# Mutations in an antibody Fv modelled against a bacterial DUF2283 domain-containing protein

Target, whose residues are written without a prefix: MKVVYDKETDSMTITFKDVEIRDSDEIRPNVIVDYSFDDEIVRIEILHASEMVDNAREIQFAFTESVAA

Starting Fv, numbered sequentially along its heavy (H:) and light (L:) chains: VH: EVQLVESGGALVQPGRSLRLSCAASGFTFSDKLMHWVRQAPGKGLEWVSGISPSGSSTGYADSVKGRFTISRDNAKNSLYLQVNSLRAEDTALYYCVKDNGKRIGSRYYPSGFDYWGQGTLVTVSS VL: DIVMTQFPLSLPVTPGEPASISCRSSQSLLEFRPTPRLDWYLQKPGQSPQLLIYLVSNRASGVPDRFSGSGSGTDFTLKISRVEAEDVGVYYCMQSSKGYTFGQGTRLEIK

A model of the two together, with the target as the first chain:
Amino acid sequence: MKVVYDKETDSMTITFKDVEIRDSDEIRPNVIVDYSFDDEIVRIEILHASEMVDNAREIQFAFTESVAA
Amino acid sequence: EVQLVESGGALVQPGRSLRLSCAASGFTFSDKLMHWVRQAPGKGLEWVSGISPSGSSTGYADSVKGRFTISRDNAKNSLYLQVNSLRAEDTALYYCVKDNGKRIGSRYYPSGFDYWGQGTLVTVSS
Amino acid sequence: DIVMTQFPLSLPVTPGEPASISCRSSQSLLEFRPTPRLDWYLQKPGQSPQLLIYLVSNRASGVPDRFSGSGSGTDFTLKISRVEAEDVGVYYCMQSSKGYTFGQGTRLEIK
């Protein structure tokens, strides 16, 4: 999983798979999802990301020692 | 003008293989998703397979997974379908189909199947 | 694994009268995408299919305004406000919100 914040566009991109997409949808304002042919989410882009989080250049990451059931 | 010309359909015995081809012109082929759709004689339409603009992502109907392989050659503006282990139920007219999508950056926004070829007939009979 | 079911399967119509064709999905298309990806195609006798409507309600280029589409969730409708002789053929809906699935077709005939 790769997370990239682009300051010039104020967009945050979360990439789950490095594959070419089948299609995209804006599932709500400023949230775009890219899908594979298997209908899996490949990438999520959040536009105007600084308006959604306190610090778009900081990601806190934690493991809980287990995968959700 | 958009043109899609299929070829490679034939009469074959069960278990044989064929390679279907589609020559495309009149649009930027490398920007479009492409599909194969088939129609058994006297029957409805069935989506068979699709392929992303670069060819790196493919999809298949459950009825053909593991037997059919879609590919494209963007330098030759050509779409292909390798059809292996053919069965009687694969008998159909196979259409080459253009997706009317728009590529914006790395994204693709489909808007229907706007052009269909005339089809190439595959008949599987003993 | 979305099944698309069309009604009626056969639709005899007098020229000049309206026609309505329904398409129902086995699951709500809104479960997969915020806008249903539902198209309508016409296959005239002896011809390849042609696109009429995409994304529920948008007419394809060159399609007369007597054709209209509507619906959401599981229920979608194609309407022809005034049927003409050239409208004869088989109408298919197709969803592409999850995979790609055609309905079984509705044959429109002149009676």

All structures and binding effects were computed rather than measured, and they may be mistaken.

## CDR-L1 and CDR-H3 along target D23–D25

The first candidate was H:Y108T+L:R33P. H:Y108 in CDR-H3 had a backbone-to-backbone hydrogen bond with S24, while L:R33 in CDR-L1 lay against Y35, near R22, and formed salt bridges with D23, D25 and D39. The variant was predicted to bind far less strongly than the starting design, which remained the working design. It could not be placed reliably on the target. Losing a positive charge amid aspartates plausibly hurt, but the mutations were not separated.

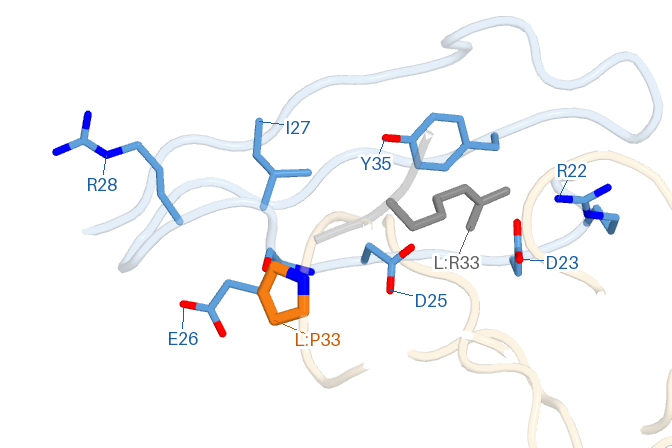
L:R33P, laid onto the earlier pose near target R22, D23, D25 and Y35, with the old side chain gray, the new one orange and target residues blue. Each close-up shows one of several predicted models, with close polar atoms joined by dashes; the description keeps to bonds found in a majority of the models.

L:F32L replaced a CDR-L1 phenylalanine that only grazed Y35. Affinity was estimated to be higher than that of the working design, and the mutation was kept. The leucine made no consistent target contact. Nearby, L:T35 gained a hydrogen bond to D25, while L:R33 and L:R37 lost their salt bridges to it. These contacts did not explain the gain.

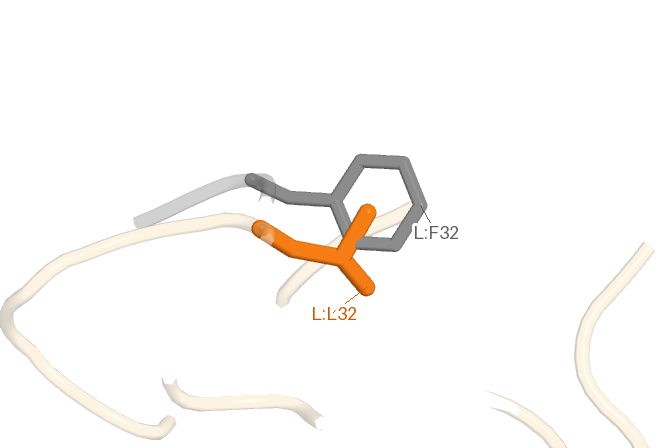
L:F32L, with no target residue near enough to be drawn.

In H:G59D+H:Y108K, the CDR-H2 glycine had skimmed F37, and the tyrosine had rested on I21 and bonded through its backbone to S24. Predicted recognition was far poorer than in the working design, and no dependable pose emerged. Either a carboxylate beside the hydrophobic F37 or removal of the aromatic ring could have been responsible.

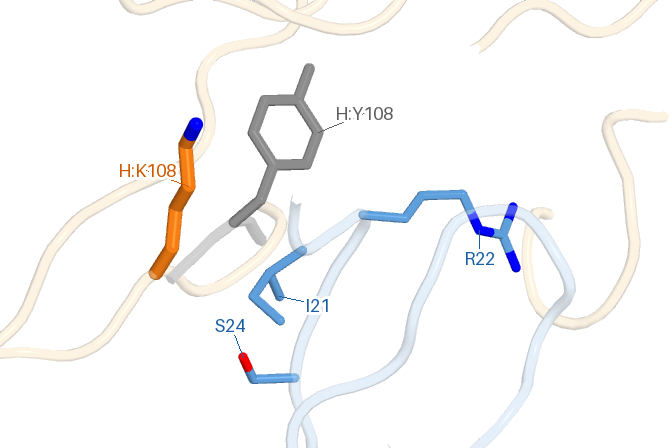
H:Y108K with target I21, R22 and S24.

L:R37K altered a CDR-L1 arginine that packed and formed a salt bridge with D23 and hydrogen-bonded to the S24 backbone. The modelled grip tightened, and this candidate became the working design. The lysine formed salt bridges with D23 and D25, and L:R33 regained D25 as L:T35 let go of it. The compact ammonium group may have fitted between the aspartates better than the broad guanidinium.

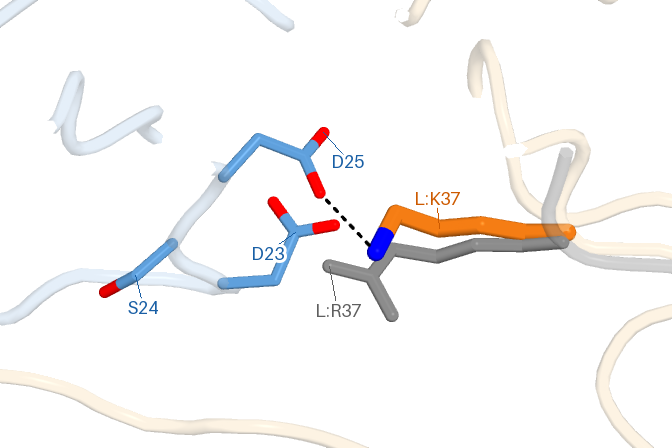
L:R37K with target D23, S24 and D25.

## The light-chain and heavy-chain loops along target E20–D39

L:G99P changed a CDR-L3 glycine whose backbone hydrogen-bonded to D39. The variant was predicted to bind less strongly than the working design. The D39 bond vanished, the backbones of the proline and L:S97 bonded to R22, and H:S57 left F37. Proline lacks an amide hydrogen and restricts the backbone, so the loop may have needed glycine's freedom.

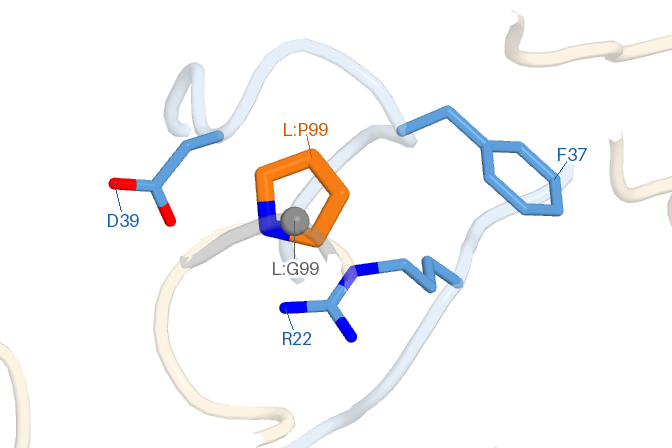
L:G99P with target R22, F37 and D39.

H:S54Y+L:K37R replaced a CDR-H2 serine that bonded to E20 through both backbone and hydroxyl, along with the lysine bridging D23 and D25. Estimated affinity fell below that of the working design. The tyrosine packed against E20 and kept only the backbone bond, and H:R103 lost its salt bridge to E20. The arginine resumed its earlier contacts, and neither it nor L:R33 paired with D25. Because this undid a favorable mutation, the tyrosine need not have been at fault.

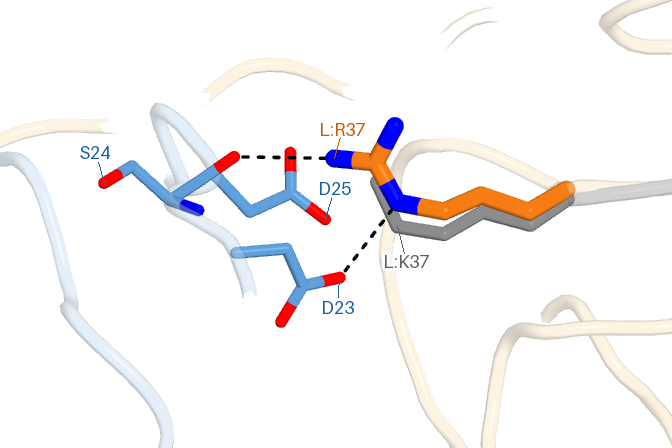
L:K37R with target D23, S24 and D25.

H:Y108E+H:Y109I removed adjacent CDR-H3 tyrosines, the former touching I21 and bonding to S24, the latter lying against S24. Recognition was computed to be much poorer than in the working design. The isoleucine reached S24, D25, E26 and I32, but the glutamate made no stable contact, and the backbone bond from H:S106 to R43 disappeared. An added negative charge probably suited this acidic strand badly, although its effect was not isolated.

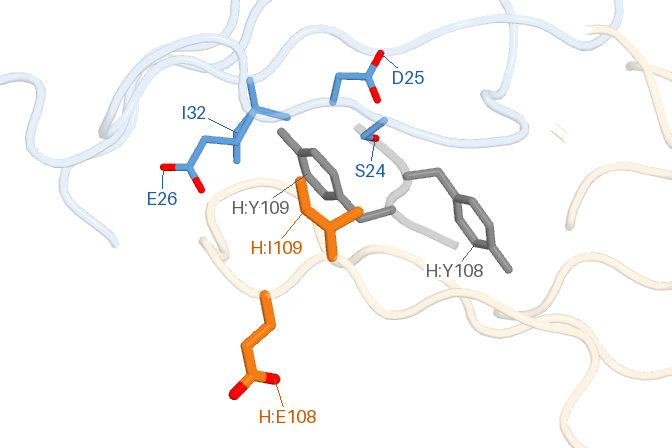
H:Y108E+H:Y109I with target S24, D25, E26 and I32, the old binder laid onto the new pose.

L:P34R substituted a CDR-L1 proline that sat against D25 and I27. The predicted grip stayed about as it was, and the mutation was not adopted. The arginine retained I27 and bonded to D25 through its backbone, while H:S57 lost hold of E20 and F37. No salt bridge formed, which may be why the extra charge brought no benefit.

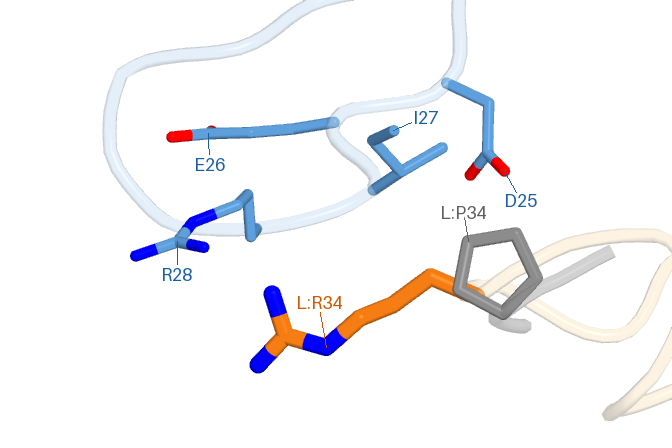
L:P34R with target D25, E26, I27 and R28.

H:G50N+L:G99V added side chains to a heavy-chain glycine at the edge of F37 and to the light-chain glycine bonded to D39. Binding was predicted to be weaker than for the working design. The asparagine packed against F37 and the valine preserved the D39 bond, but H:L33 left R22 and H:S57 left E20. Either added side chain might have nudged the target out of position.

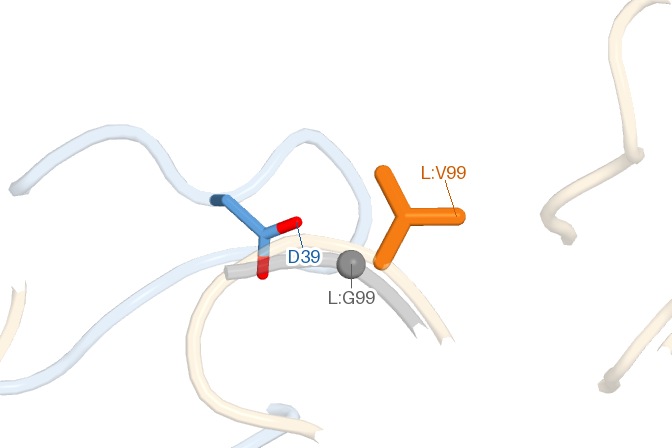
L:G99V with target D39.

L:R33Y+L:K37H replaced the CDR-L1 residues that formed salt bridges with D23 and D25, of which L:R33 also touched Y35. Affinity was estimated to be lower than that of the working design. Both new residues packed and hydrogen-bonded with D23, and the tyrosine also covered D25 and Y35. Largely neutral rings apparently could not make up for the lost charge pairing.

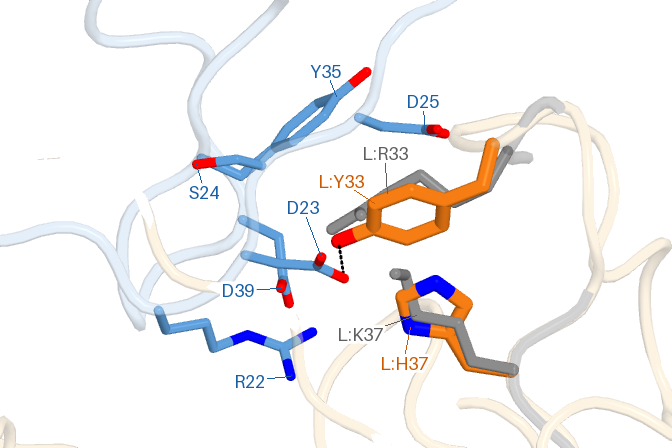
L:R33Y+L:K37H with target R22, D23, D25, Y35 and D39.

In H:S57L+H:Y109S, the CDR-H2 serine had bonded to the E20 backbone and touched E20 and F37, while the tyrosine had lain on S24. Modelled recognition dropped far below that of the working design. The leucine spread over V19, E20, I21, R22, S36 and F37 without the hydrogen bond, and H:S109 made no lasting contact. Broader packing evidently did not offset the loss of the hydroxyl, the aromatic ring, or both.

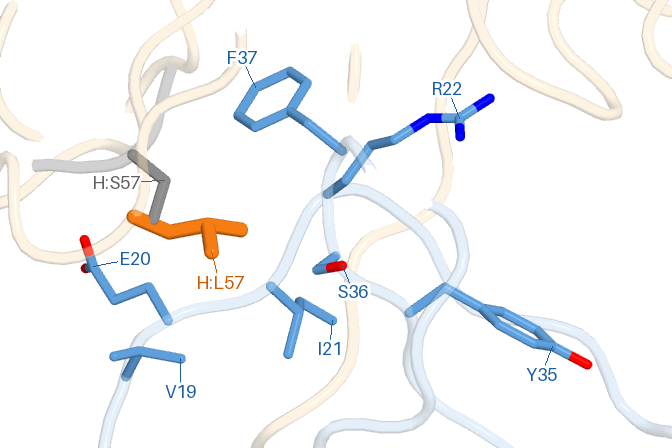
H:S57L with target V19, E20, I21, R22, S36 and F37.

H:P53Y changed a CDR-H2 proline that packed against E20. The computed grip was essentially unchanged, and the working design was retained. The tyrosine also lay against E20. L:Y100 gained contact with F37 as H:S57 lost it, and H:R103 lost its salt bridge to E20. The position seemed to tolerate bulk without profiting from it.

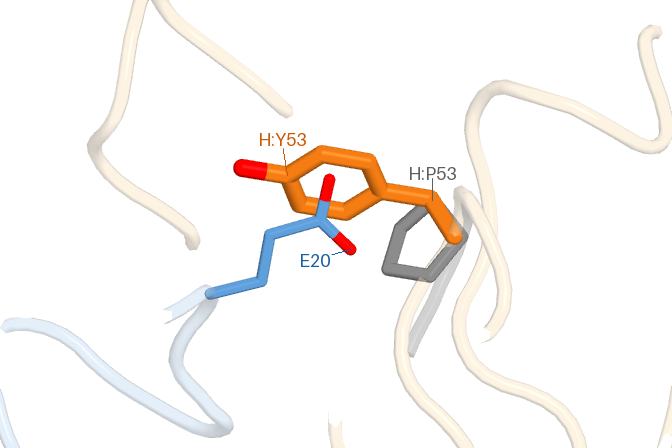
H:P53Y with target E20.

L:G99I again replaced the glycine bonded to D39, with no accompanying mutation. This variant was expected to bind less strongly than the working design. The isoleucine kept the bond and packed against D39, but H:S57 lost its contacts with E20 and F37. Together with the proline and valine results, this suggested that a bulky or rigid residue here disturbed the fit across the interface.

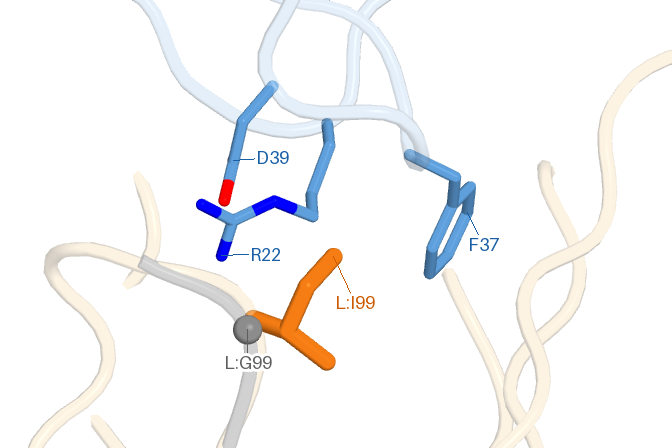
L:G99I with target R22, F37 and D39.

## CDR-H2 and CDR-H3 around target E20, S24 and F37

H:S52A+H:R107H replaced a CDR-H2 serine that packed and hydrogen-bonded with E20, and a CDR-H3 arginine that lay on S24, I32 and E45 and formed a salt bridge with E45. Estimated affinity rose above that of the working design, and both mutations were carried forward. The alanine still touched E20, and H:S56 gained a backbone bond to it, although H:R103 lost its salt bridge there. The histidine kept the arginine's packing and hydrogen-bonded to D34 and E45. A compact, mostly neutral ring may have suited an acidic site with R43 nearby, but neither mutation was tested alone.

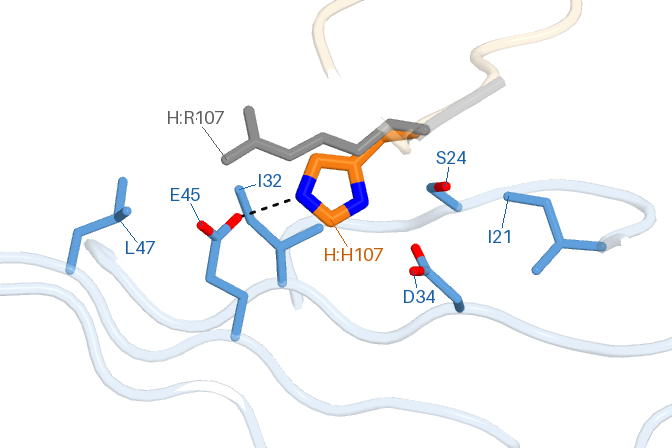
H:R107H with target S24, I32, D34 and E45.

H:S54A+H:Y109F removed hydroxyls from the serine bonded to E20 and the tyrosine resting on S24. Predicted recognition roughly equalled that of the working design, so neither was adopted. The alanine kept the backbone bond to E20, and the phenylalanine packed against S24 and D25. Both hydroxyls appeared dispensable, unless opposing effects cancelled.

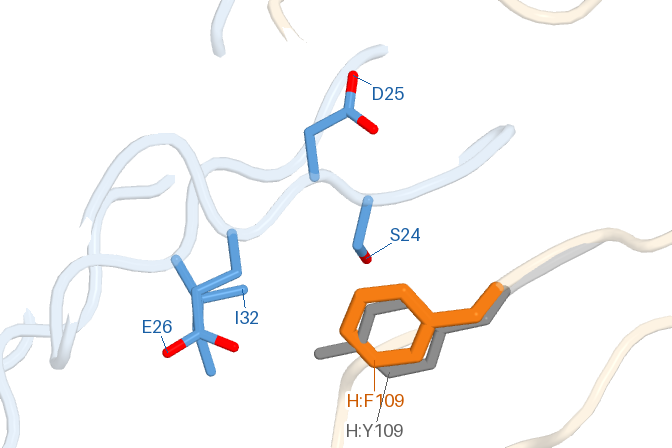
H:Y109F with target S24, D25, E26 and I32.

H:Y109R altered the same tyrosine over S24. The modelled grip loosened relative to the working design. The arginine only brushed S24 and formed no salt bridge with D25 or E26. Alongside the phenylalanine, isoleucine and serine candidates, this pointed to a preference for an aromatic ring.

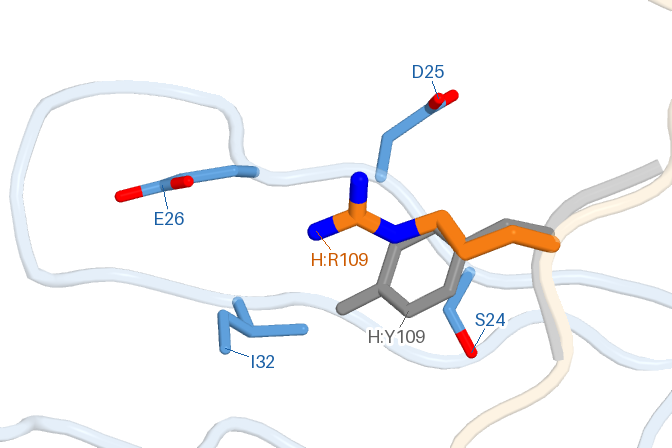
H:Y109R with target S24, D25, E26 and I32.

H:G50L+H:G55Y replaced two CDR-H2 glycines, one marginally touching F37 and the other bonding to E20 through its backbone. The variant was predicted to bind far less strongly than the working design. The leucine packed against F37, but the tyrosine had no consistent contact, H:A52 left E20, H:S54 lost its backbone bond to E20, and H:L33 left R22. The added bulk probably distorted the loop around E20, though the share of each mutation was unknown.

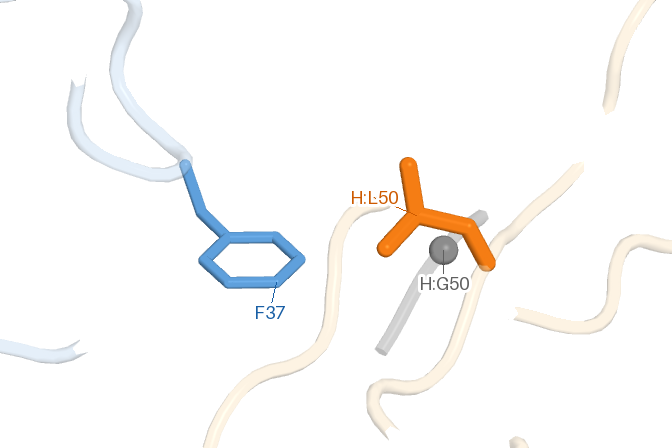
H:G50L with target F37.

H:S57K changed the serine that bonded to the E20 backbone and touched E20 and F37. Affinity was estimated to be lower than that of the working design. The lysine lay along V19 and E20 without forming a salt bridge, and the hydrogen bond and F37 contact were lost. As with leucine, a longer side chain seemed a poor substitute for a short hydrogen-bonding one.

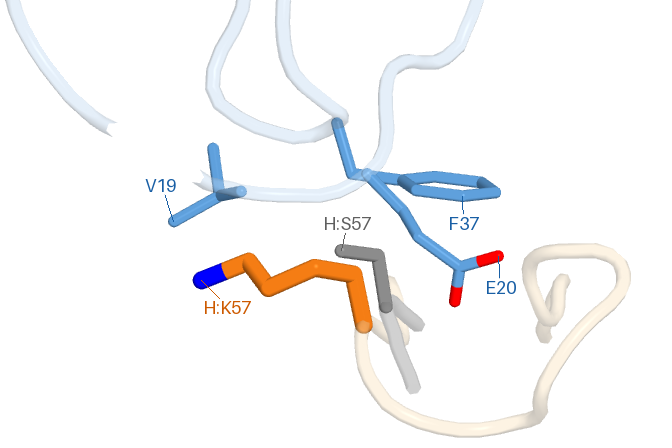
H:S57K with target V19, E20 and F37.

## The interface as a whole

The best design carried H:S52A+H:R107H+L:F32L+L:R37K. It was predicted to bind far better than the starting Fv, and its interface was modelled with confidence.

Its sequence was: VH: EVQLVESGGALVQPGRSLRLSCAASGFTFSDKLMHWVRQAPGKGLEWVSGIAPSGSSTGYADSVKGRFTISRDNAKNSLYLQVNSLRAEDTALYYCVKDNGKRIGSHYYPSGFDYWGQGTLVTVSS VL: DIVMTQFPLSLPVTPGEPASISCRSSQSLLELRPTPKLDWYLQKPGQSPQLLIYLVSNRASGVPDRFSGSGSGTDFTLKISRVEAEDVGVYYCMQSSKGYTFGQGTRLEIK

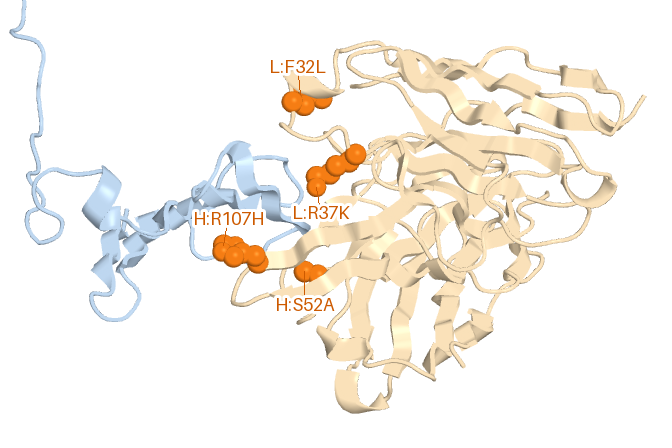
The final complex, with the target pale blue, the binder pale orange and side chains that differ from the start as orange spheres.

The predictions favored a binder that engaged target E20–D25 with distinct chemistry at each end. At D23 and D25, they favored positive side chains, with arginine at L:33 and lysine rather than arginine at L:37. Around E20, they favored a CDR-H2 loop rich in small residues that offered backbone hydrogen bonds, including H:G55, and the short hydroxyl side chain of H:S57. Leucine was preferred to phenylalanine at L:32, for no reason evident in the contacts.

Between these ends, the models favored aromatic residues along S24: H:Y108, whose backbone paired with the strand, and tyrosine or phenylalanine at H:109. Every candidate that replaced H:Y108 fared far worse, although each carried a second mutation. Histidine at H:107, introduced with H:A52, suited the I32, D34 and E45 patch, while H:L33 and L:Y100 packed against R22.

The predictions argued against replacing L:G99 with bulky or rigid residues and, less conclusively, against enlarging H:G50 or H:G55, neutralizing the CDR-L1 charges or adding acidic side chains. Positive charges that found no partner brought no predicted gain, and neither did extra packing that came at the expense of the hydrogen bonds around E20.